User: The target is a response regulator receiver protein from Acidocella: MAESRPLVLVHSDEEPVGQALRFALALEGVEVGLCASGSALLARRDLSLAVCLVLRHAPPQLDGCALAALVRQAGVAARVLLLAPSLSPQMQAQARAAGVWLVLETPVQGDVLVETIVACVPGRRDYVESLKEQTG
The starting binder is a nanobody: QVQLQESGGGLVQPGGSLRLSCAASGTDFVLILMGWYRQAPGKERELVASISFLGKTKYAESVEGRFTISRDNVKNTLYLQMNSLKPEDTAMYYCRDDITRSWGQGTQVTVSS

The two are predicted to dock like this:
């Protein structure tokens, strides 16, 4: 099966939540890099290999849209998933202008986050359907 | 960014069956958590069934055993198979992307006693 495991980078503080997320995604064959800050994420040598980036937006302390824009400026092709305080039209327009693929309103349930990240990985839609056909 | 279009509603006799479809379109989207909702005249809109990207389902108690939600992730289509229909199932049925909070236009199901 997917021998080269897709890499997802997640902006996550020191939290049991980050480790739980890594655990859950490992069961789905997804490798997770936990990054304590936006600068740590941008500094990763494997950034260009990531297929998905999970960024936090919590103004004024965390400008996830600015980080997403820097990622796009760097030419990184990863889909950007933004965890933000609202889904208002203004928030979604700001996120789209920054190159964000999808906004999830915080707080996000862990199972929703896991499924969203898996869906973010290219080819996973076909893989999931193939699994159902084999087992079901 | 995603547009949802329901189809398959209509008039059916009690005990009959209908299959609703919800086609998703748009650019660079993925259906993650999808649901069918319904609203009967004078009532609140209620969840009928939901299905996650990995296939986890949830059903309203009133439709358990009679309705089956499914999805085709390749075709980006959501389905609701409705069997053993009752007059109380009469409602406008809506497809929703629960992540983006995007609604379809609705399709009318009428079960005539």
């Amino acid at each position: 099966m997917a021998e080269s495991r897709p890499l997802v980078l997640v902006h996550s503080d020191e939290e049991p939540v980050g480790q739980a997320l890594r655990f859950a995604l490992a069961l789905e064959g997804v490798e997770v890099g936990l990054c304590a800050s936006g600068s740590a994420l941008l500094a990763r040598r494997d950034l260009s290999l990531a297929v998905c980036l999970v960024l936090r937006h919590a103004p004024p302390q965390l400008d996830g849209c600015a980080l997403a824009a820097l990622v796009r400026q760097a030419g990184v092709a990863a889909r950007v998933l933004l965890l933000a305080p609202s889904l208002s039209p203004q928030m979604q327009a700001q996120a789209r202008a920054a190159g964000v693929w999808l906004v999830l309103e915080t707080p996000v349930q862990g199972d929703v986050l896991v499924e969203t990240i898996v869906a973010c990985v290219p080819g996973r839609r076909d893989y999931v359907e193939s699994l159902k056909e084999q087992t079901g | 960014q995603v547009q949802l279009q329901e189809s398959g509603g209509g008039l059916v006799q009690p005990g009959g069956s209908l299959r609703l479809s919800c086609a998703a379109s748009g650019t660079d989207f993925v259906l993650i958590l999808m649901g069918w909702y319904r609203q009967a005249p004078g009532k609140e809109r209620e969840l009928v069934a939901s299905i996650s990207f990995l296939g986890k389902t949830k059903y309203a108690e009133s439709v358990e055993g009679r309705f089956t939600i499914s999805r085709d992730n390749v075709k980006n289509t959501l389905y609701l198979q409705m069997n053993s229909l009752k007059p109380e199932d009469t409602a406008m049925y809506y497809c929703r992307d629960d992540i983006t909070r995007s609604w379809g236009q609705g399709t009318q199901v009428t079960v005539s006693s």
Where do they meet?

Expert: The binder's CDR1 and CDR2 lie against target helices around E115 and R125, with CDR1 also reaching target R79 and W101. CDR3 meets the target strand from L102 to E105. Numbering is sequential along each chain. Everything is evaluated in silico, so structures and outcomes are computed rather than measured.

User: Each design edits the binder, building on the best design so far. Briefly: K56H/I99F and binding?

Expert: Predicted to impair it greatly, with no reliable pose. K56 in CDR2 only grazes target E115, while I99 in CDR3 rests on target L102 and L104. A rigid ring may fit those leucines poorly, but either edit could be responsible.

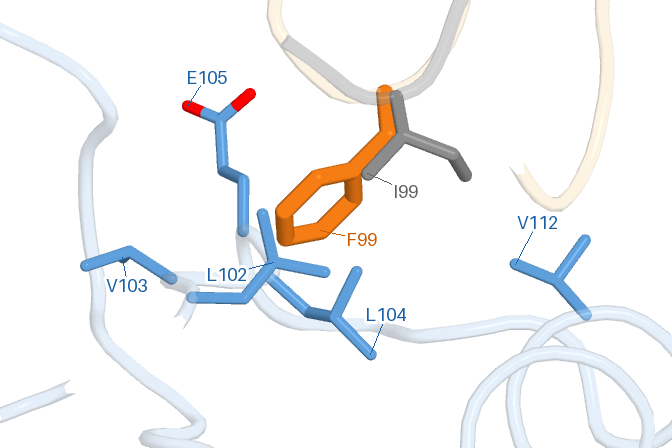
I99F overlaid on the earlier pose near target L102 and L104, with the old side chain gray, the new orange and target residues blue. The close-ups each come from a single predicted structure, whose polar contacts are dashed; the text follows the consensus of the predictions, so the two can differ.

User: I only have budget for variants that improve binding. Does I32A/F53H qualify?

Expert: It doesn't; predicted binding falls sharply, leaving no trustworthy pose. I32 in CDR1 lies against target E115 and T116, and F53 in CDR2 covers target V118, A119, R125 and V128. Both edits remove hydrophobic surface, which may explain the drop.

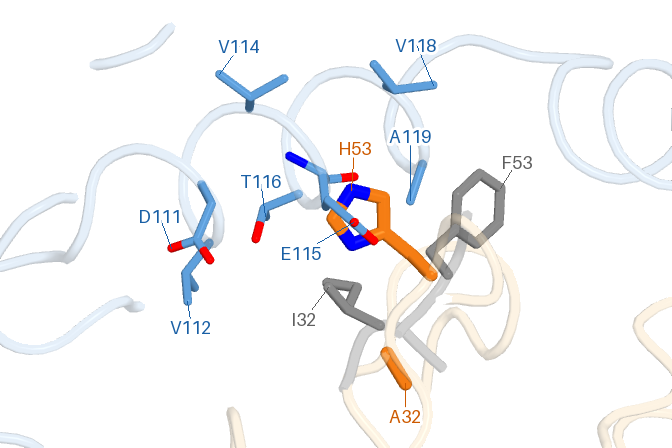
I32A/F53H overlaid on the earlier pose near target E115, T116, V118 and A119.

User: Say we engineer in F53W. Gain, loss, or no real change?

Expert: A large predicted loss, and the model cannot place the binder confidently. Tryptophan is still aromatic, so its double ring is probably too big for the space by target V118 and A119.

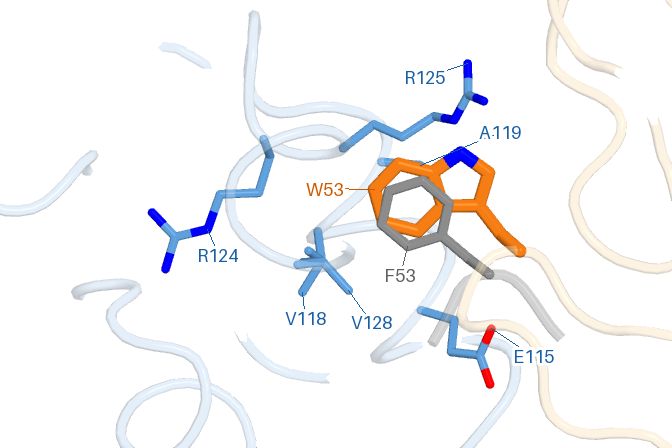
F53W with target V118, A119, R125 and V128.

User: Is binding enhanced by S52N?

Expert: No, it is predicted to be much diminished, with the pose uncertain. S52 in CDR2 hydrogen-bonds to target E115. Asparagine can donate hydrogen bonds too, but its longer side chain may not fit so close to the glutamate.

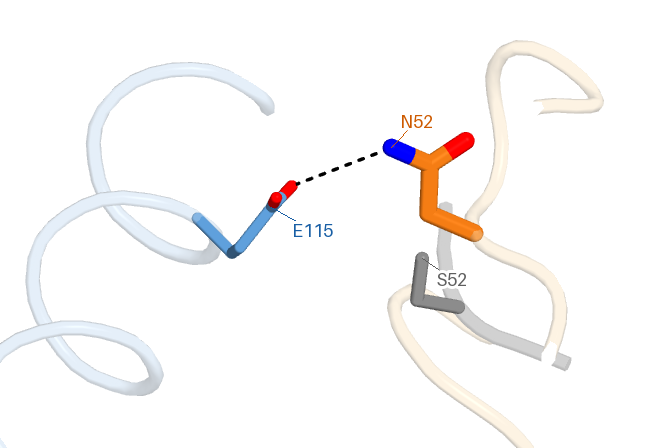
S52N with target E115.

User: Will D28F/I32Y let the binder engage the target more strongly?

Expert: No, far less strongly in the prediction, and no dependable pose emerges. D28 in CDR1 forms a salt bridge with target R79 and hydrogen-bonds to target W101. Phenylalanine cannot pair with that charge, and tyrosine at 32 may also crowd target T116.

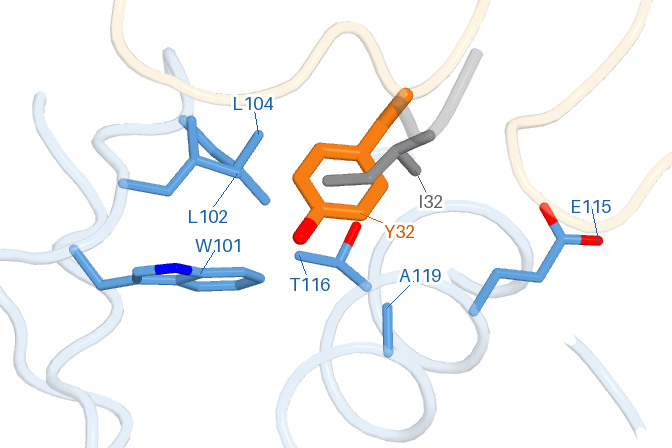
I32Y with target W101, E115, T116 and A119.

User: Describe how L54F binds compared with the best design so far.

Expert: It is predicted to bind more tightly, and replaces the starting design as the best so far. L54 in CDR2 contacts only target E115. Phenylalanine loses the backbone hydrogen bond there but packs against target E28, E115, V118 and V128, while binder F53 gains packing on E115. The wider coverage seems to outweigh that loss and one of binder D28's bonds to target W101.

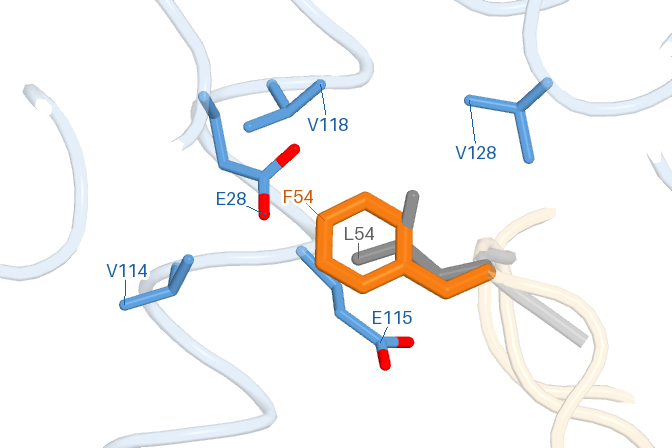
L54F with target E28, E115, V118 and V128.

User: Briefly: I51Y/I99F and binding?

Expert: Predicted to impair it severely, without a credible pose. I51 in CDR2 merely brushes target K132, so tyrosine might disturb the binder's own loop. I99F again alters the contact with target L102 and L104, but their effects cannot be separated.

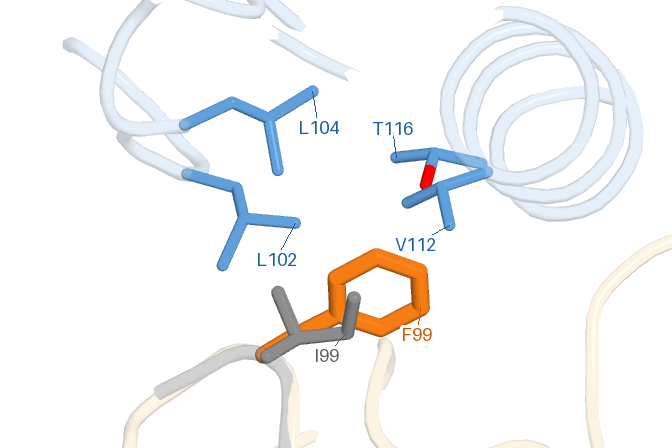
I99F overlaid on the earlier pose near target L102 and L104.

User: Does F53Y/G55Y earn a place in my budget?

Expert: It does; predicted binding rises greatly, and both edits carry forward. G55 in CDR2 hardly reaches target K132, whereas Y55 lies along target V128, E129 and K132 and hydrogen-bonds to E129. Y53 keeps most of the old ring's contacts but loses target R125. Binder F54 now reaches target L131, and binder K56 and N73 gain a salt bridge to target E115 and a hydrogen bond to target E129, respectively. The contacts point to Y55, though neither edit is isolated.

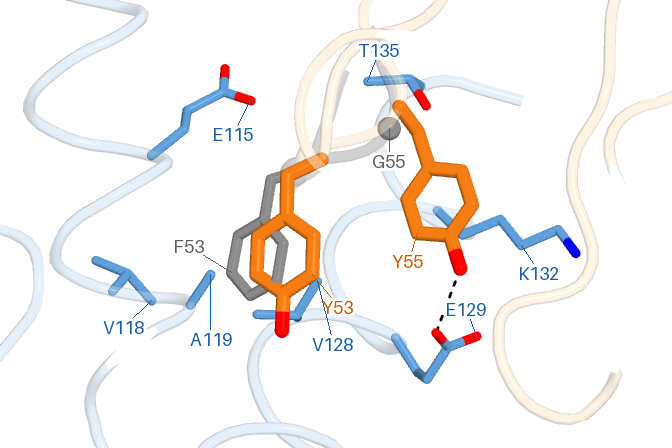
F53Y/G55Y with target E115, V118, V128, E129 and K132.

User: Say we put in S52L. Gain, loss, or no real change?

Expert: A heavy predicted loss, with no settled pose. Leucine removes the hydroxyl that bonds to target E115 and adds bulk. Together with S52N, this suggests the position needs to be small as well as polar.

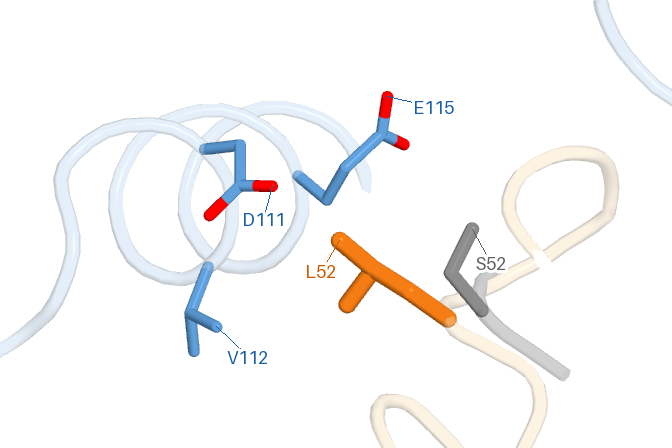
S52L with target D111, V112 and E115.

User: Is binding enhanced by Y55T/T100P?

Expert: No, predicted binding is greatly diminished and the pose is unreliable. Threonine is probably too short to replace Y55 along target V128, E129 and K132. T100 only skims target L87, Q92 and L102, but proline could also distort CDR3.

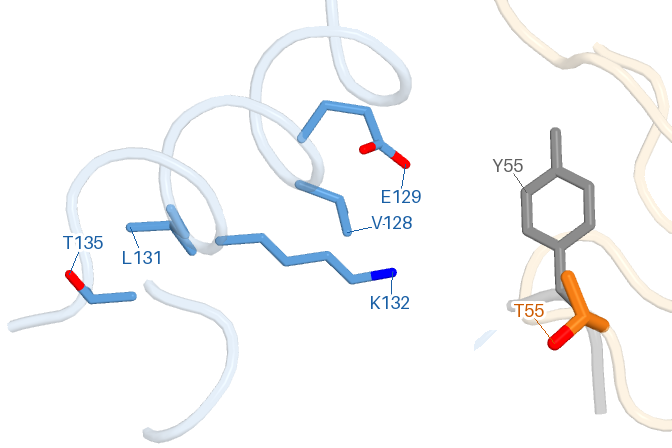
Y55T with target V128, E129 and K132.

User: Will I32Y/L33V make the binder engage more strongly?

Expert: No, much less strongly by prediction, with no convincing placement. I32 sits against target T116, where tyrosine may be too large. L33 in CDR1 has only marginal contact with target V112, though shortening it could change how the loop is supported.

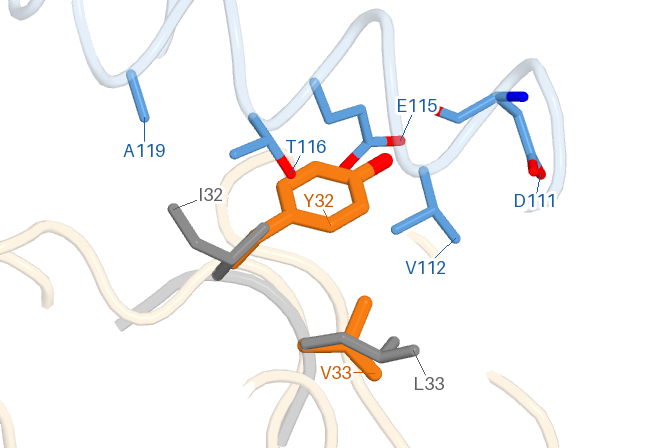
I32Y/L33V overlaid on the earlier pose near target V112, E115 and T116.

User: How does I32S/Y53F compare with the best design so far?

Expert: It is expected to bind far more weakly, and its pose is doubtful. Phenylalanine at 53 fits against target V118 and A119 in earlier designs, so suspicion leans toward serine, which offers target T116 little to pack against. Losing the tyrosine hydroxyl may matter too.

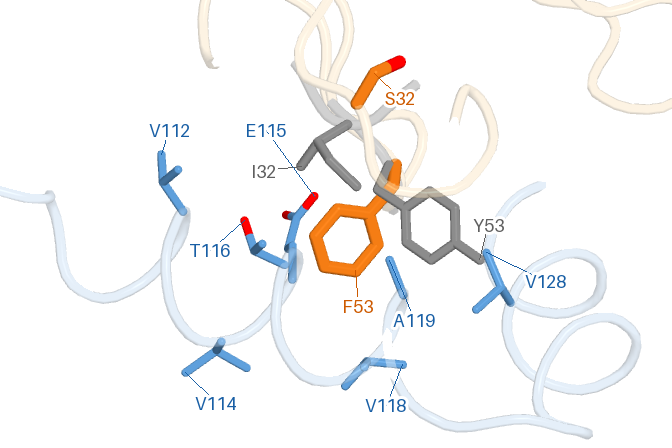
I32S/Y53F overlaid on the earlier pose near target E115, T116, V118 and A119.

User: Briefly: S52N/I99F and binding?

Expert: Predicted to impair it badly, again without a reliable pose. S52N is already harmful alone in an earlier design, presumably by upsetting the bond to target E115, so this reveals little about phenylalanine against target L102 and L104.

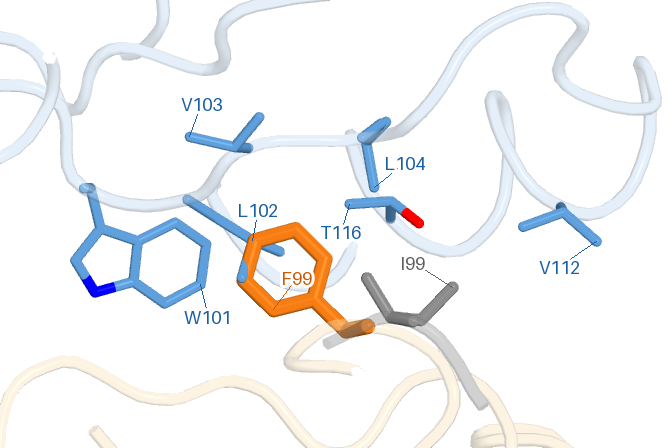
I99F overlaid on the earlier pose near target L102, L104 and V112.

User: On my budget, does Y53N/F54Y qualify?

Expert: It doesn't; predicted binding drops steeply and the model finds no firm pose. Asparagine removes the ring covering target V118, A119 and V128, while tyrosine adds a hydroxyl to the ring beside target E28 and L131. Either could unsettle this largely nonpolar patch.

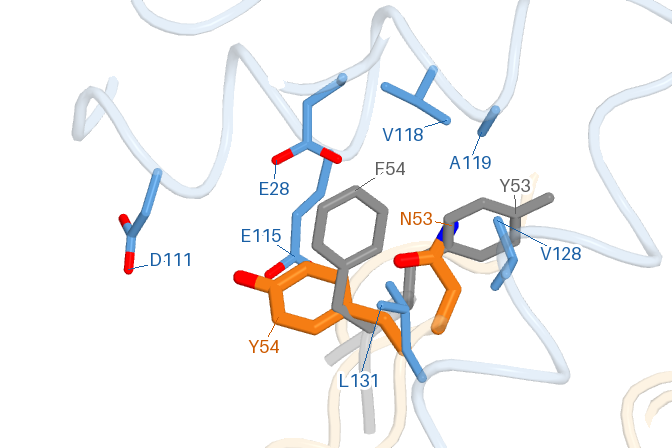
Y53N/F54Y overlaid on the earlier pose near target E28, V118, A119, V128 and L131.

User: Say we engineer in T100R/R101K. Gain, loss, or no real change?

Expert: A predicted gain, making this the best design so far. In CDR3, R100 packs against target L102, which threonine only skims, plausibly using its long aliphatic stem. K101 preserves the old arginine's packing on target L87 and salt bridge to target E105. Binder Y55 also gains a backbone hydrogen bond with target T135. Neither edit can be credited alone.

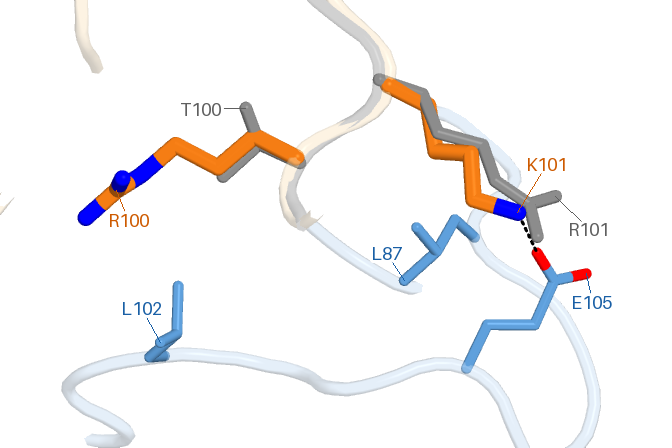
T100R/R101K with target L87, L102 and E105.

User: Is binding enhanced by R100F/K101R?

Expert: No, it is predicted to be much diminished. F100 still packs on target L102, and R101 keeps the salt bridge to target E105 but loses target L87. Those modest contact changes do not explain so large a drop.

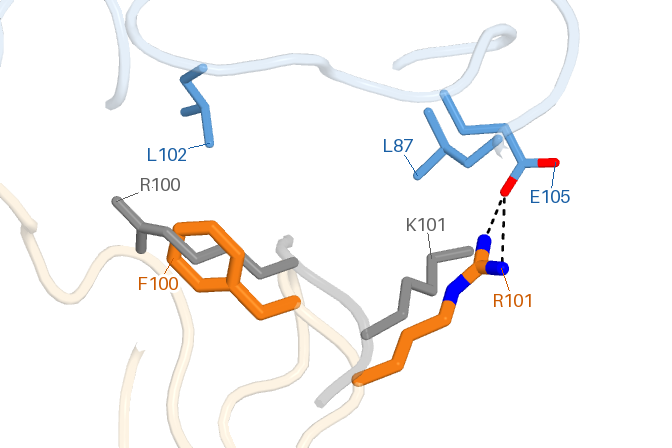
R100F/K101R with target L87, L102 and E105.

User: Will I32Y/I99F let it engage more strongly?

Expert: No, far less strongly in the model, with no trustworthy pose. Rings replace the isoleucines against target T116 and target L102 and L104. Both sites may be too snug for them, although neither edit appears on its own.

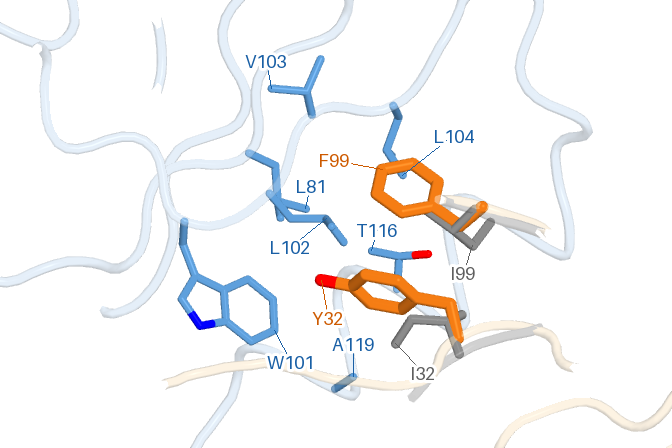
I32Y/I99F overlaid on the earlier pose near target L102, L104 and T116.

User: Describe how Y53N/F54Y binds now that the binder carries R100 and K101.

Expert: It is predicted to bind much more weakly than the best design so far, this time with a pose to inspect. N53 keeps the backbone hydrogen bond to target E115 but loses the packing on target E115, A119 and V128. Y54 gains a hydrogen bond to target E28 but loses target V118 and V128. Binder Y55 loses target V128 and T135, while binder K56 gains a salt bridge to target D111. The new polar contacts apparently cannot repay the lost packing.

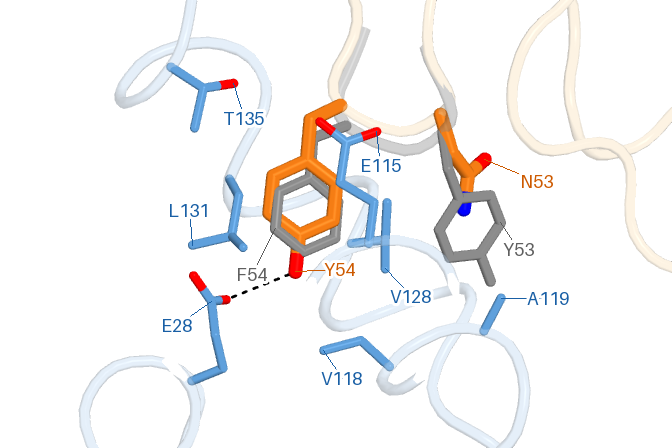
Y53N/F54Y with target E28, E115, V118, A119 and V128.

User: Which design is best overall?

Expert: The one carrying F53Y/L54F/G55Y/T100R/R101K, predicted to bind far better than the start, with a confidently modelled interface: QVQLQESGGGLVQPGGSLRLSCAASGTDFVLILMGWYRQAPGKERELVASISYFYKTKYAESVEGRFTISRDNVKNTLYLQMNSLKPEDTAMYYCRDDIRKSWGQGTQVTVSS

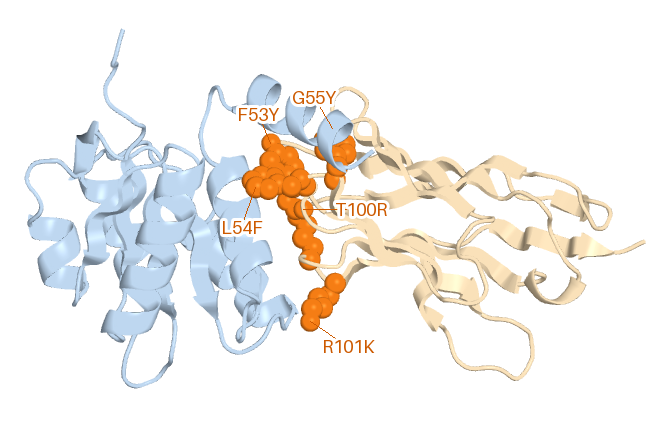
The final complex, with the target pale blue, the binder pale orange and side chains that differ from the start as orange spheres.

User: What does this target want from a binder?

Expert: The predictions favor an aromatic run in CDR2, with Y53, F54 and Y55 covering the target surface around V118, A119, V128, L131 and K132. Target E115 is the polar hub, served by a small hydroxyl at binder 52, a positive charge at 56 and the backbone of 53 and 54. Target E129 takes hydrogen bonds from binder Y55 and N73.

Elsewhere, they favor aspartate at binder 28 opposite target R79, isoleucines at 32 and 99 against target T116 and the strand leucines, and long basic side chains at 100 and 101, lying on target L102 and pairing with target E105, respectively.

They argue against enlarging S52, placing tryptophan at 53, or giving up the CDR2 rings for smaller polar residues. Every design changing I32 or I99 also fares badly, as does the one with phenylalanine at 100, but those warnings are less certain because each comes with a second edit.